Q: A phenylalanine sits on a strand of the target, a nuclear transport factor 2 family protein from Trebonia sp., amid a largely nonpolar site. A 72-residue helical minibinder is modelled against it.

Target: MTDQTDAFLTAWTTAEQAGDVRTLDQLLTAGFYGVGPMGFILPKTAWLARHQAGDLAYTSFGLDQVQADGHGEVTVVTARHTSAGTYQDRPVPEAARATLVIVSEGGTRKLAVIHLSFIAGTRGAPALLGPALQAGQDAPQ

Starting binder: SERERARERYERFPPETRRAFDYIRPFFSLSVLVEFYDFLDRTGPSDEPEDVMAAFNRFIDRRFGPELFRRR

Here is the predicted structure of the unmutated complex.
Amino acid sequence: MTDQTDAFLTAWTTAEQAGDVRTLDQLLTAGFYGVGPMGFILPKTAWLARHQAGDLAYTSFGLDQVQADGHGEVTVVTARHTSAGTYQDRPVPEAARATLVIVSEGGTRKLAVIHLSFIAGTRGAPALLGPALQAGQDAPQ
Amino acid sequence: SERERARERYERFPPETRRAFDYIRPFFSLSVLVEFYDFLDRTGPSDEPEDVMAAFNRFIDRRFGPELFRRR
Repeated sequence: MTDQTDAFLTAWTTAEQAGDVRTLDQLLTAGFYGVGPMGFILPKTAWLARHQAGDLAYTSFGLDQVQADGHGEVTVVTARHTSAGTYQDRPVPEAARATLVIVSEGGTRKLAVIHLSFIAGTRGAPALLGPALQAGQDAPQ
Repeated sequence: SERERARERYERFPPETRRAFDYIRPFFSLSVLVEFYDFLDRTGPSDEPEDVMAAFNRFIDRRFGPELFRRR
């Protein structure tokens, strides 16, 4: 929506793609949490730690279909999250629906929450129907 | 190594369990996944997808719940 929102999202996705924990620490609120597409909840410490040890290697990490809505010092962003890369030689899921809550703390924008959900019928999501009805469809491999 | 042990445990999952778990692995550090695999070996029912995913939810709630719920 705004240039400031676009700049923040670019900084965040660039830092996530690079595994840049120092920058991510500055871009996330102290109380940050993420909800994964399977429903698990991660505090900030766990979110940052997933970049350690080099097992996760993104080649891309981004957002498209971005809609942003401002409510005072809070911006709510809905987008499609897209990524490519590997975890221990297996591809990461390609896409998910993302909701981001961005807050202003002392004039600095920070990500307070990310919530991910599957987009049914995409390679980033599990199959919805039983094997007989889903012939030829599989989870990412 | 810790990395190699984690890979071996993941590879022992049935294929359908591995496919489900691939939606999870990129969200967690290697050390957290090793902790989960140890938890699963001590207390887990089976390596079927439903059982592993239920065990994972219990593990994550116990592992991170205190930190999440202290924050207000």

How should I read the rounds?

A: Each edits the binder and is compared with the baseline, the best design so far. All structures and effects on binding are computed, not measured, and may be mistaken.

Q: What does Y23->S do in helix 2?

A: Predicted binding is about the same. Tyrosine lies against target M38, F118 and the G124–P126 loop, hydrogen bonding to the A125 backbone. Serine keeps F118 and bonds to the G124 backbone instead, so the ring seems dispensable. The baseline stays.

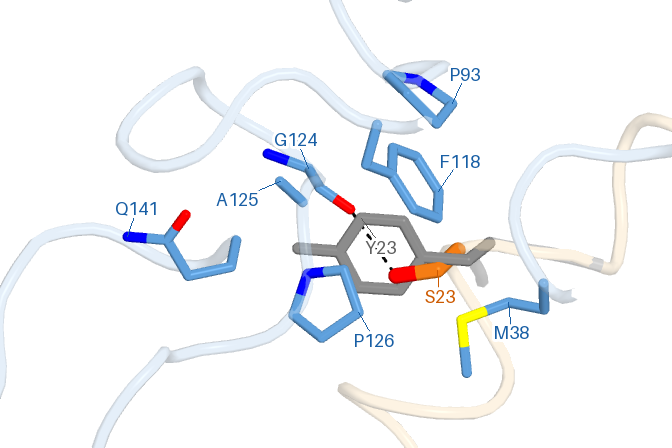
Y23->S near target M38, F118 and G124–P126, with the old side chain gray, the new one orange and target residues blue. The close-ups each come from a single predicted structure, whose polar contacts are dashed; a bond that most other predictions lack is treated as absent in the text.

Q: And F64->T, in helix 4?

A: It underperforms in silico. Phenylalanine rests on target P43 and A46, whereas the threonine design cannot be placed reliably. A short, polar side chain probably covers this nonpolar patch poorly.

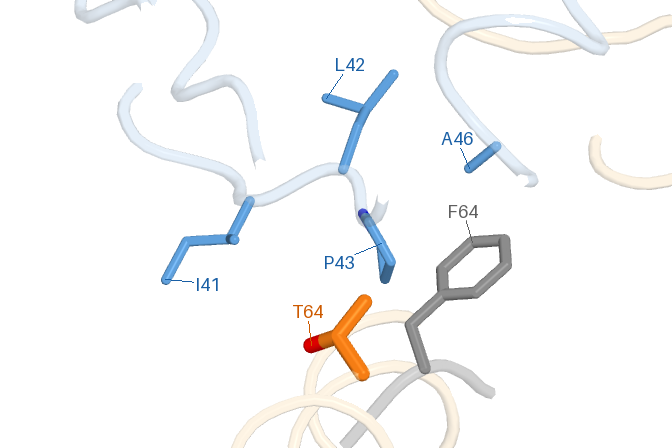
F64->T near target L42, P43 and A46.

Q: What about F64->Q?

A: This is predicted to bind worse, again with an uncertain placement. Glutamine is longer than threonine, but its amide is likely a poor substitute for a ring against target P43 and A46. F64 stays.

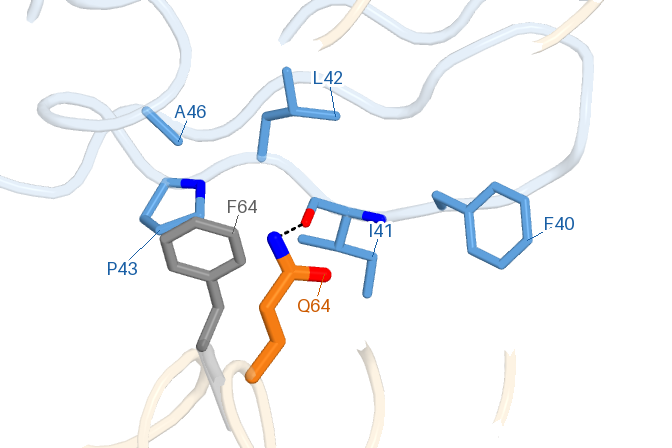
F64->Q near target F40, L42, P43 and A46.

Q: How does F69->R fare, further along that helix?

A: It is a predicted gain and becomes the baseline. Neither residue touches the target consistently, so contacts don't explain it. Arginine may simply suit a position near solvent better.

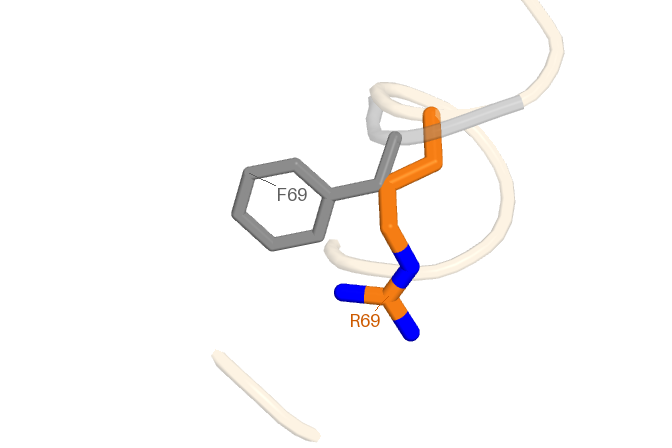
F69->R, with no target residue close enough to draw.

Q: What comes of R71->Y, near the binder's end?

A: There is no clear predicted change. Arginine's hydrogen bond to the target's A30 backbone gives way to tyrosine packing against A30 and G31, apparently an even trade. R71 remains.

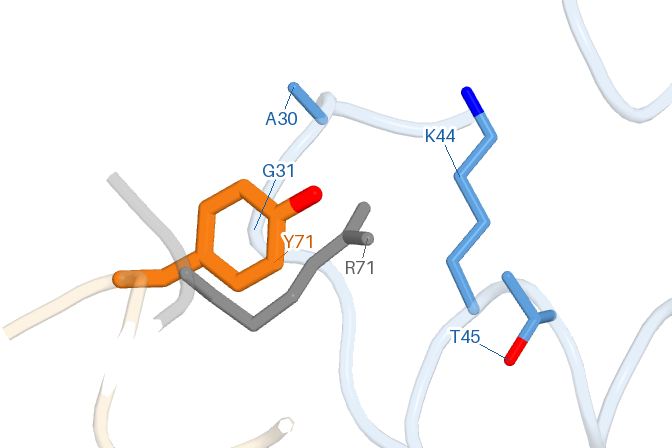
R71->Y near target A30, G31, K44 and T45.

Q: And R7->Q, in helix 1?

A: A predicted loss, so it is dropped. Arginine forms a salt bridge with target D89, while neutral glutamine only grazes Q88. Losing the charge pair is the likely cost.

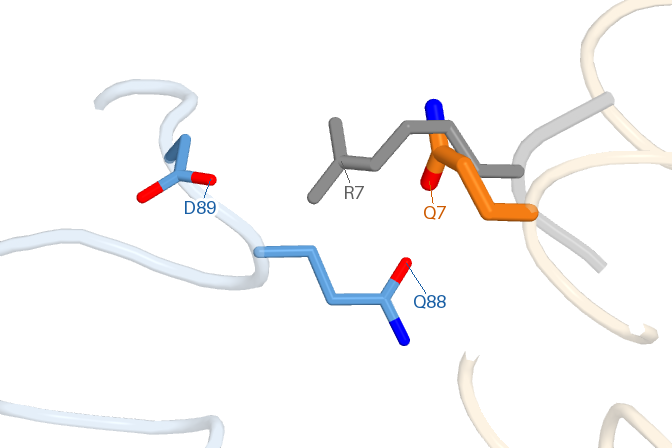
R7->Q near target Q88 and D89.

Q: What happens with P26->M, in helix 2?

A: The design underperforms in silico, and proline stays. Methionine keeps proline's contacts with target Y87 and V92 and adds P93, but the backbone hydrogen bond to R50 disappears. Although the binder's tail picks up target G31 and Y33, its R25 and L33 leave Y87, and its Y23 leaves P93. Proline's rigid ring may hold this stretch in a shape that helps its neighbours pack.

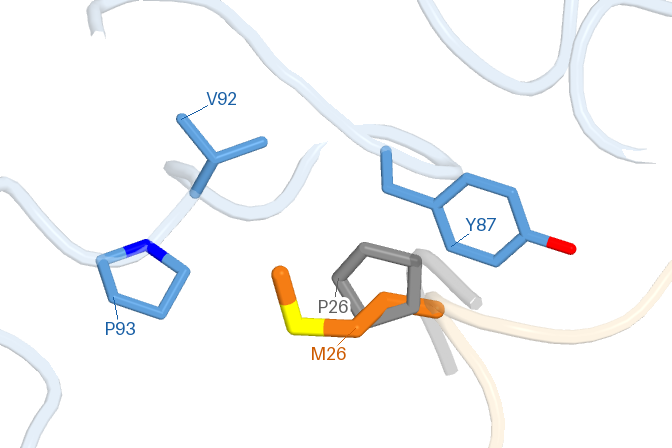
P26->M near target Y87, V92 and P93.

Q: How about D22->E, in the same helix?

A: It comes out level in silico and is not kept. Either acid forms a salt bridge with target R90. Binder R3 gains hydrogen bonds to target A53 and Q88, and binder Y10 meets R90. The P26 bond to target R50 vanishes here too, so its loss alone may not explain the previous round.

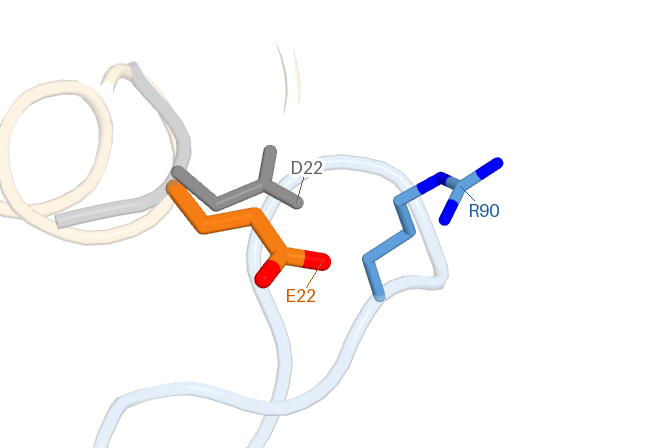
D22->E near target R90.

Q: What does R71->K do?

A: Predicted binding hardly moves. Lysine keeps the charge but loses the hydrogen bond to the target's A30 backbone and finds no lasting partner. That bond seems to matter little, and the baseline stands.

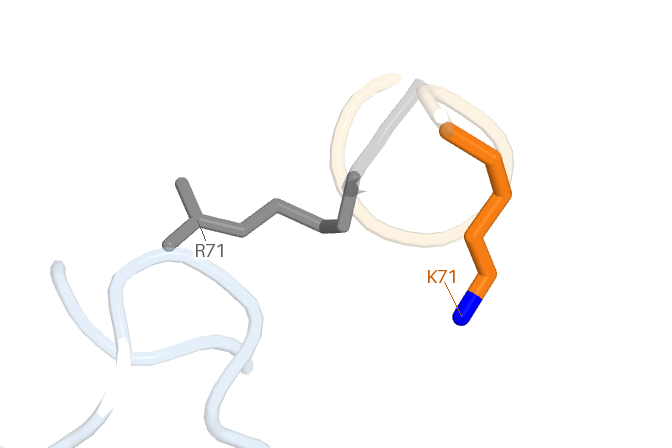
R71->K, with the old binder laid onto the new pose and no target residue close enough to draw.

Q: And I24->V, in helix 2?

A: Neither a gain nor a loss is predicted. Valine is one carbon smaller yet still meets target M38 and F40, so either branched nonpolar residue appears adequate. I24 stays.

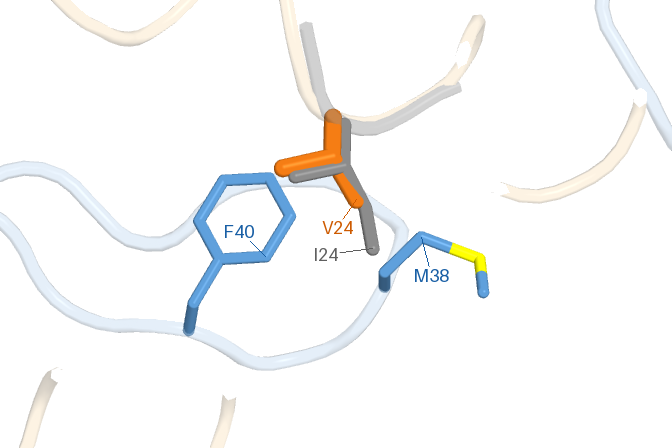
I24->V near target M38 and F40.

Q: What about M53->F, in helix 4?

A: It is predicted to bind about as well. Methionine only brushes target M38, while phenylalanine settles against it. Binder F64 also reaches target L42, and binder R71 reaches G31. The extra packing brings no evident benefit, so M53 remains.

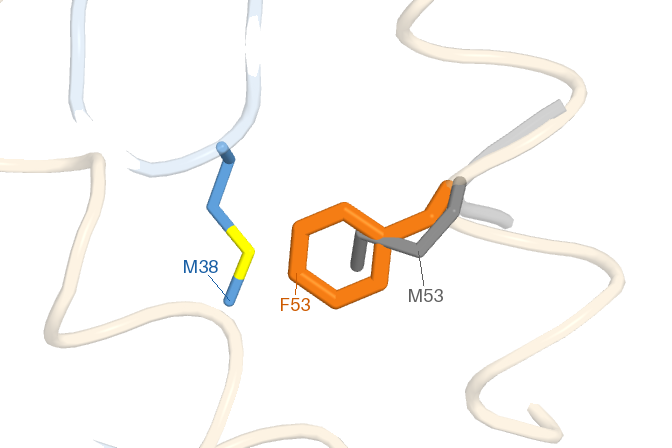
M53->F near target M38.

Q: How does F56->V fare, a turn along?

A: It outperforms in silico and becomes the baseline, alongside R69. Phenylalanine packs against target F40, which valine scarcely reaches. However, binder N57 now hydrogen bonds to the target's M38 backbone, and binder I60 and F64 both contact target L42. Removing the bulky ring plausibly lets helix 4 sit better along the strand.

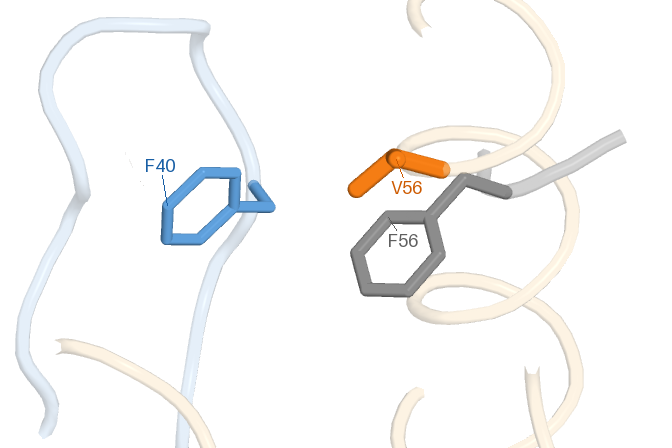
F56->V near target F40.

Q: What comes of Y23->E?

A: The prediction is essentially unchanged, and Y23 stays. Glutamate keeps target P93, F118 and G124 but gives up A125 and P126, including the backbone hydrogen bond. Binder R25 also no longer sits close to the like-charged target R90, which might offset the lost contacts.

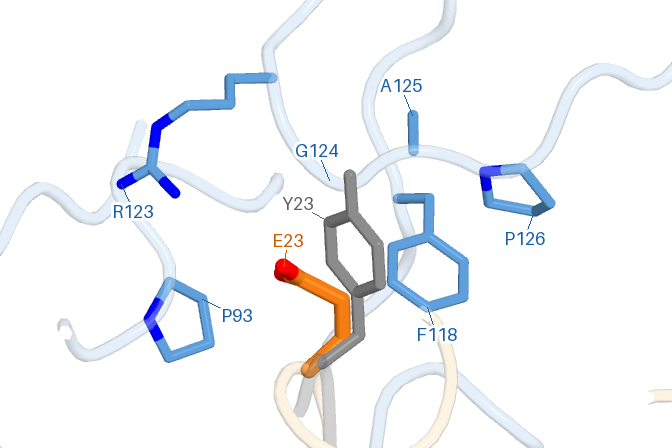
Y23->E near target P93, F118 and R123–P126.

Q: And F64->M?

A: It matches the baseline in silico without replacing it. Methionine covers target L42, P43 and A46, as phenylalanine does. Binder I60 loses target L42, while binder E67 gains packing against T45. A flexible nonpolar chain can apparently stand in for the ring.

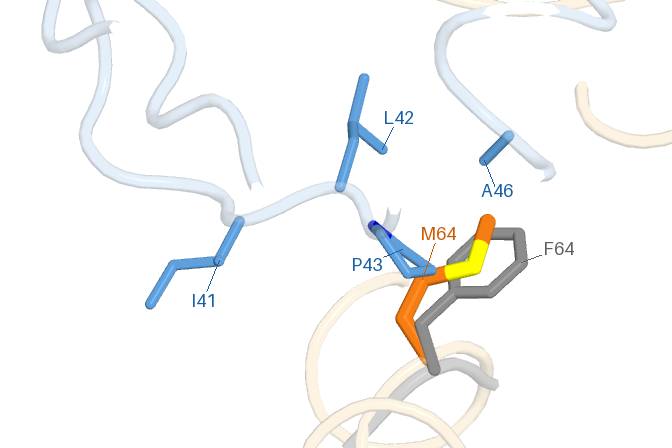
F64->M near target L42, P43 and A46.

Q: What does Y23->H do?

A: No real difference is predicted, so tyrosine remains. Histidine keeps target F118 and G124–P126, loses P93, and shifts the backbone hydrogen bond from A125 to G124. Binder R25 bonds to the target's Y87 backbone and is no longer close to R90. With serine and glutamate also tolerated, position 23 looks permissive.

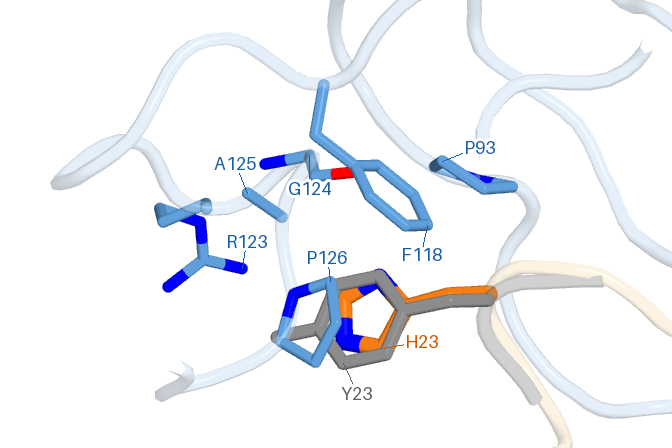
Y23->H near target P93, F118 and R123–P126.

Q: How about F64->I?

A: The predicted loss is large, and F64 stays. Isoleucine retains target P43 but misses L42 and A46. Binder I60 loses L42 and binder E67 loses P43, and new contacts from binder R7 to target D89 and binder F27 to target R50 do not compensate. Like threonine, isoleucine branches next to the backbone, so it probably lacks the reach and shape of phenylalanine or methionine.

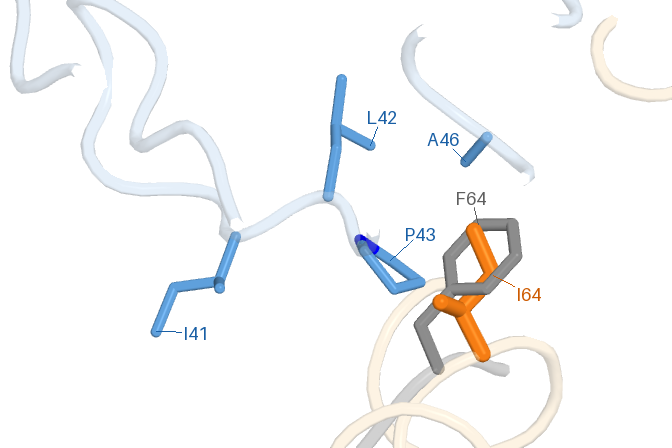
F64->I near target L42, P43 and A46.

Q: Which design is best overall?

A: The one carrying F69->R and F56->V. It is predicted to bind far better than the start, with a confidently modelled interface.

Its sequence is: SERERARERYERFPPETRRAFDYIRPFFSLSVLVEFYDFLDRTGPSDEPEDVMAAVNRFIDRRFGPELRRRR

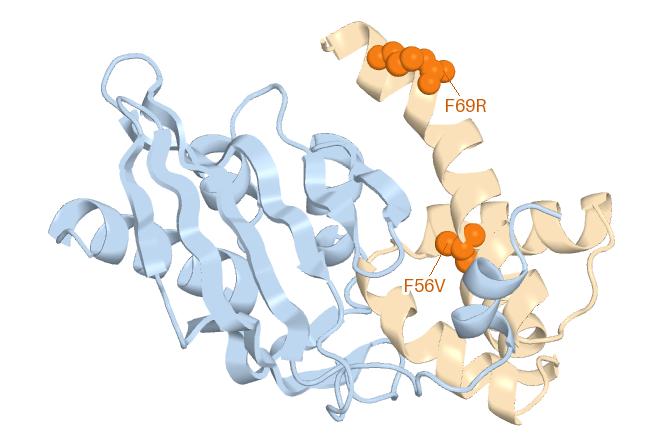
The whole final complex, with the target pale blue, the binder pale orange and side chains that differ from the start as orange spheres.

Q: What does this target want from a binder?

A: The predictions favor nonpolar coverage of the target's M38–P43 stretch and nearby A46. Binder I24, F27, F28 and I60 gather around target F40, while F64 and L68 flank P43. Position 64 is the most demanding of those tested: it favors a long nonpolar side chain, phenylalanine or methionine, over polar threonine and glutamine or branched isoleucine. Position 56 does better with small valine than with phenylalanine, and position 24 accepts valine or isoleucine.

Against target Y87 and V92, proline is favored over methionine at binder position 26. Arginine is favored over glutamine at 7, although its salt bridge to target D89 is not present in every model, and over phenylalanine at 69, away from the interface. Positions 22, 23, 53 and 71 tolerate the substitutions tried.

The predictions argue against adding bulk merely to make contacts, because a side chain's value here seems to depend on how well it lets its neighbours fit.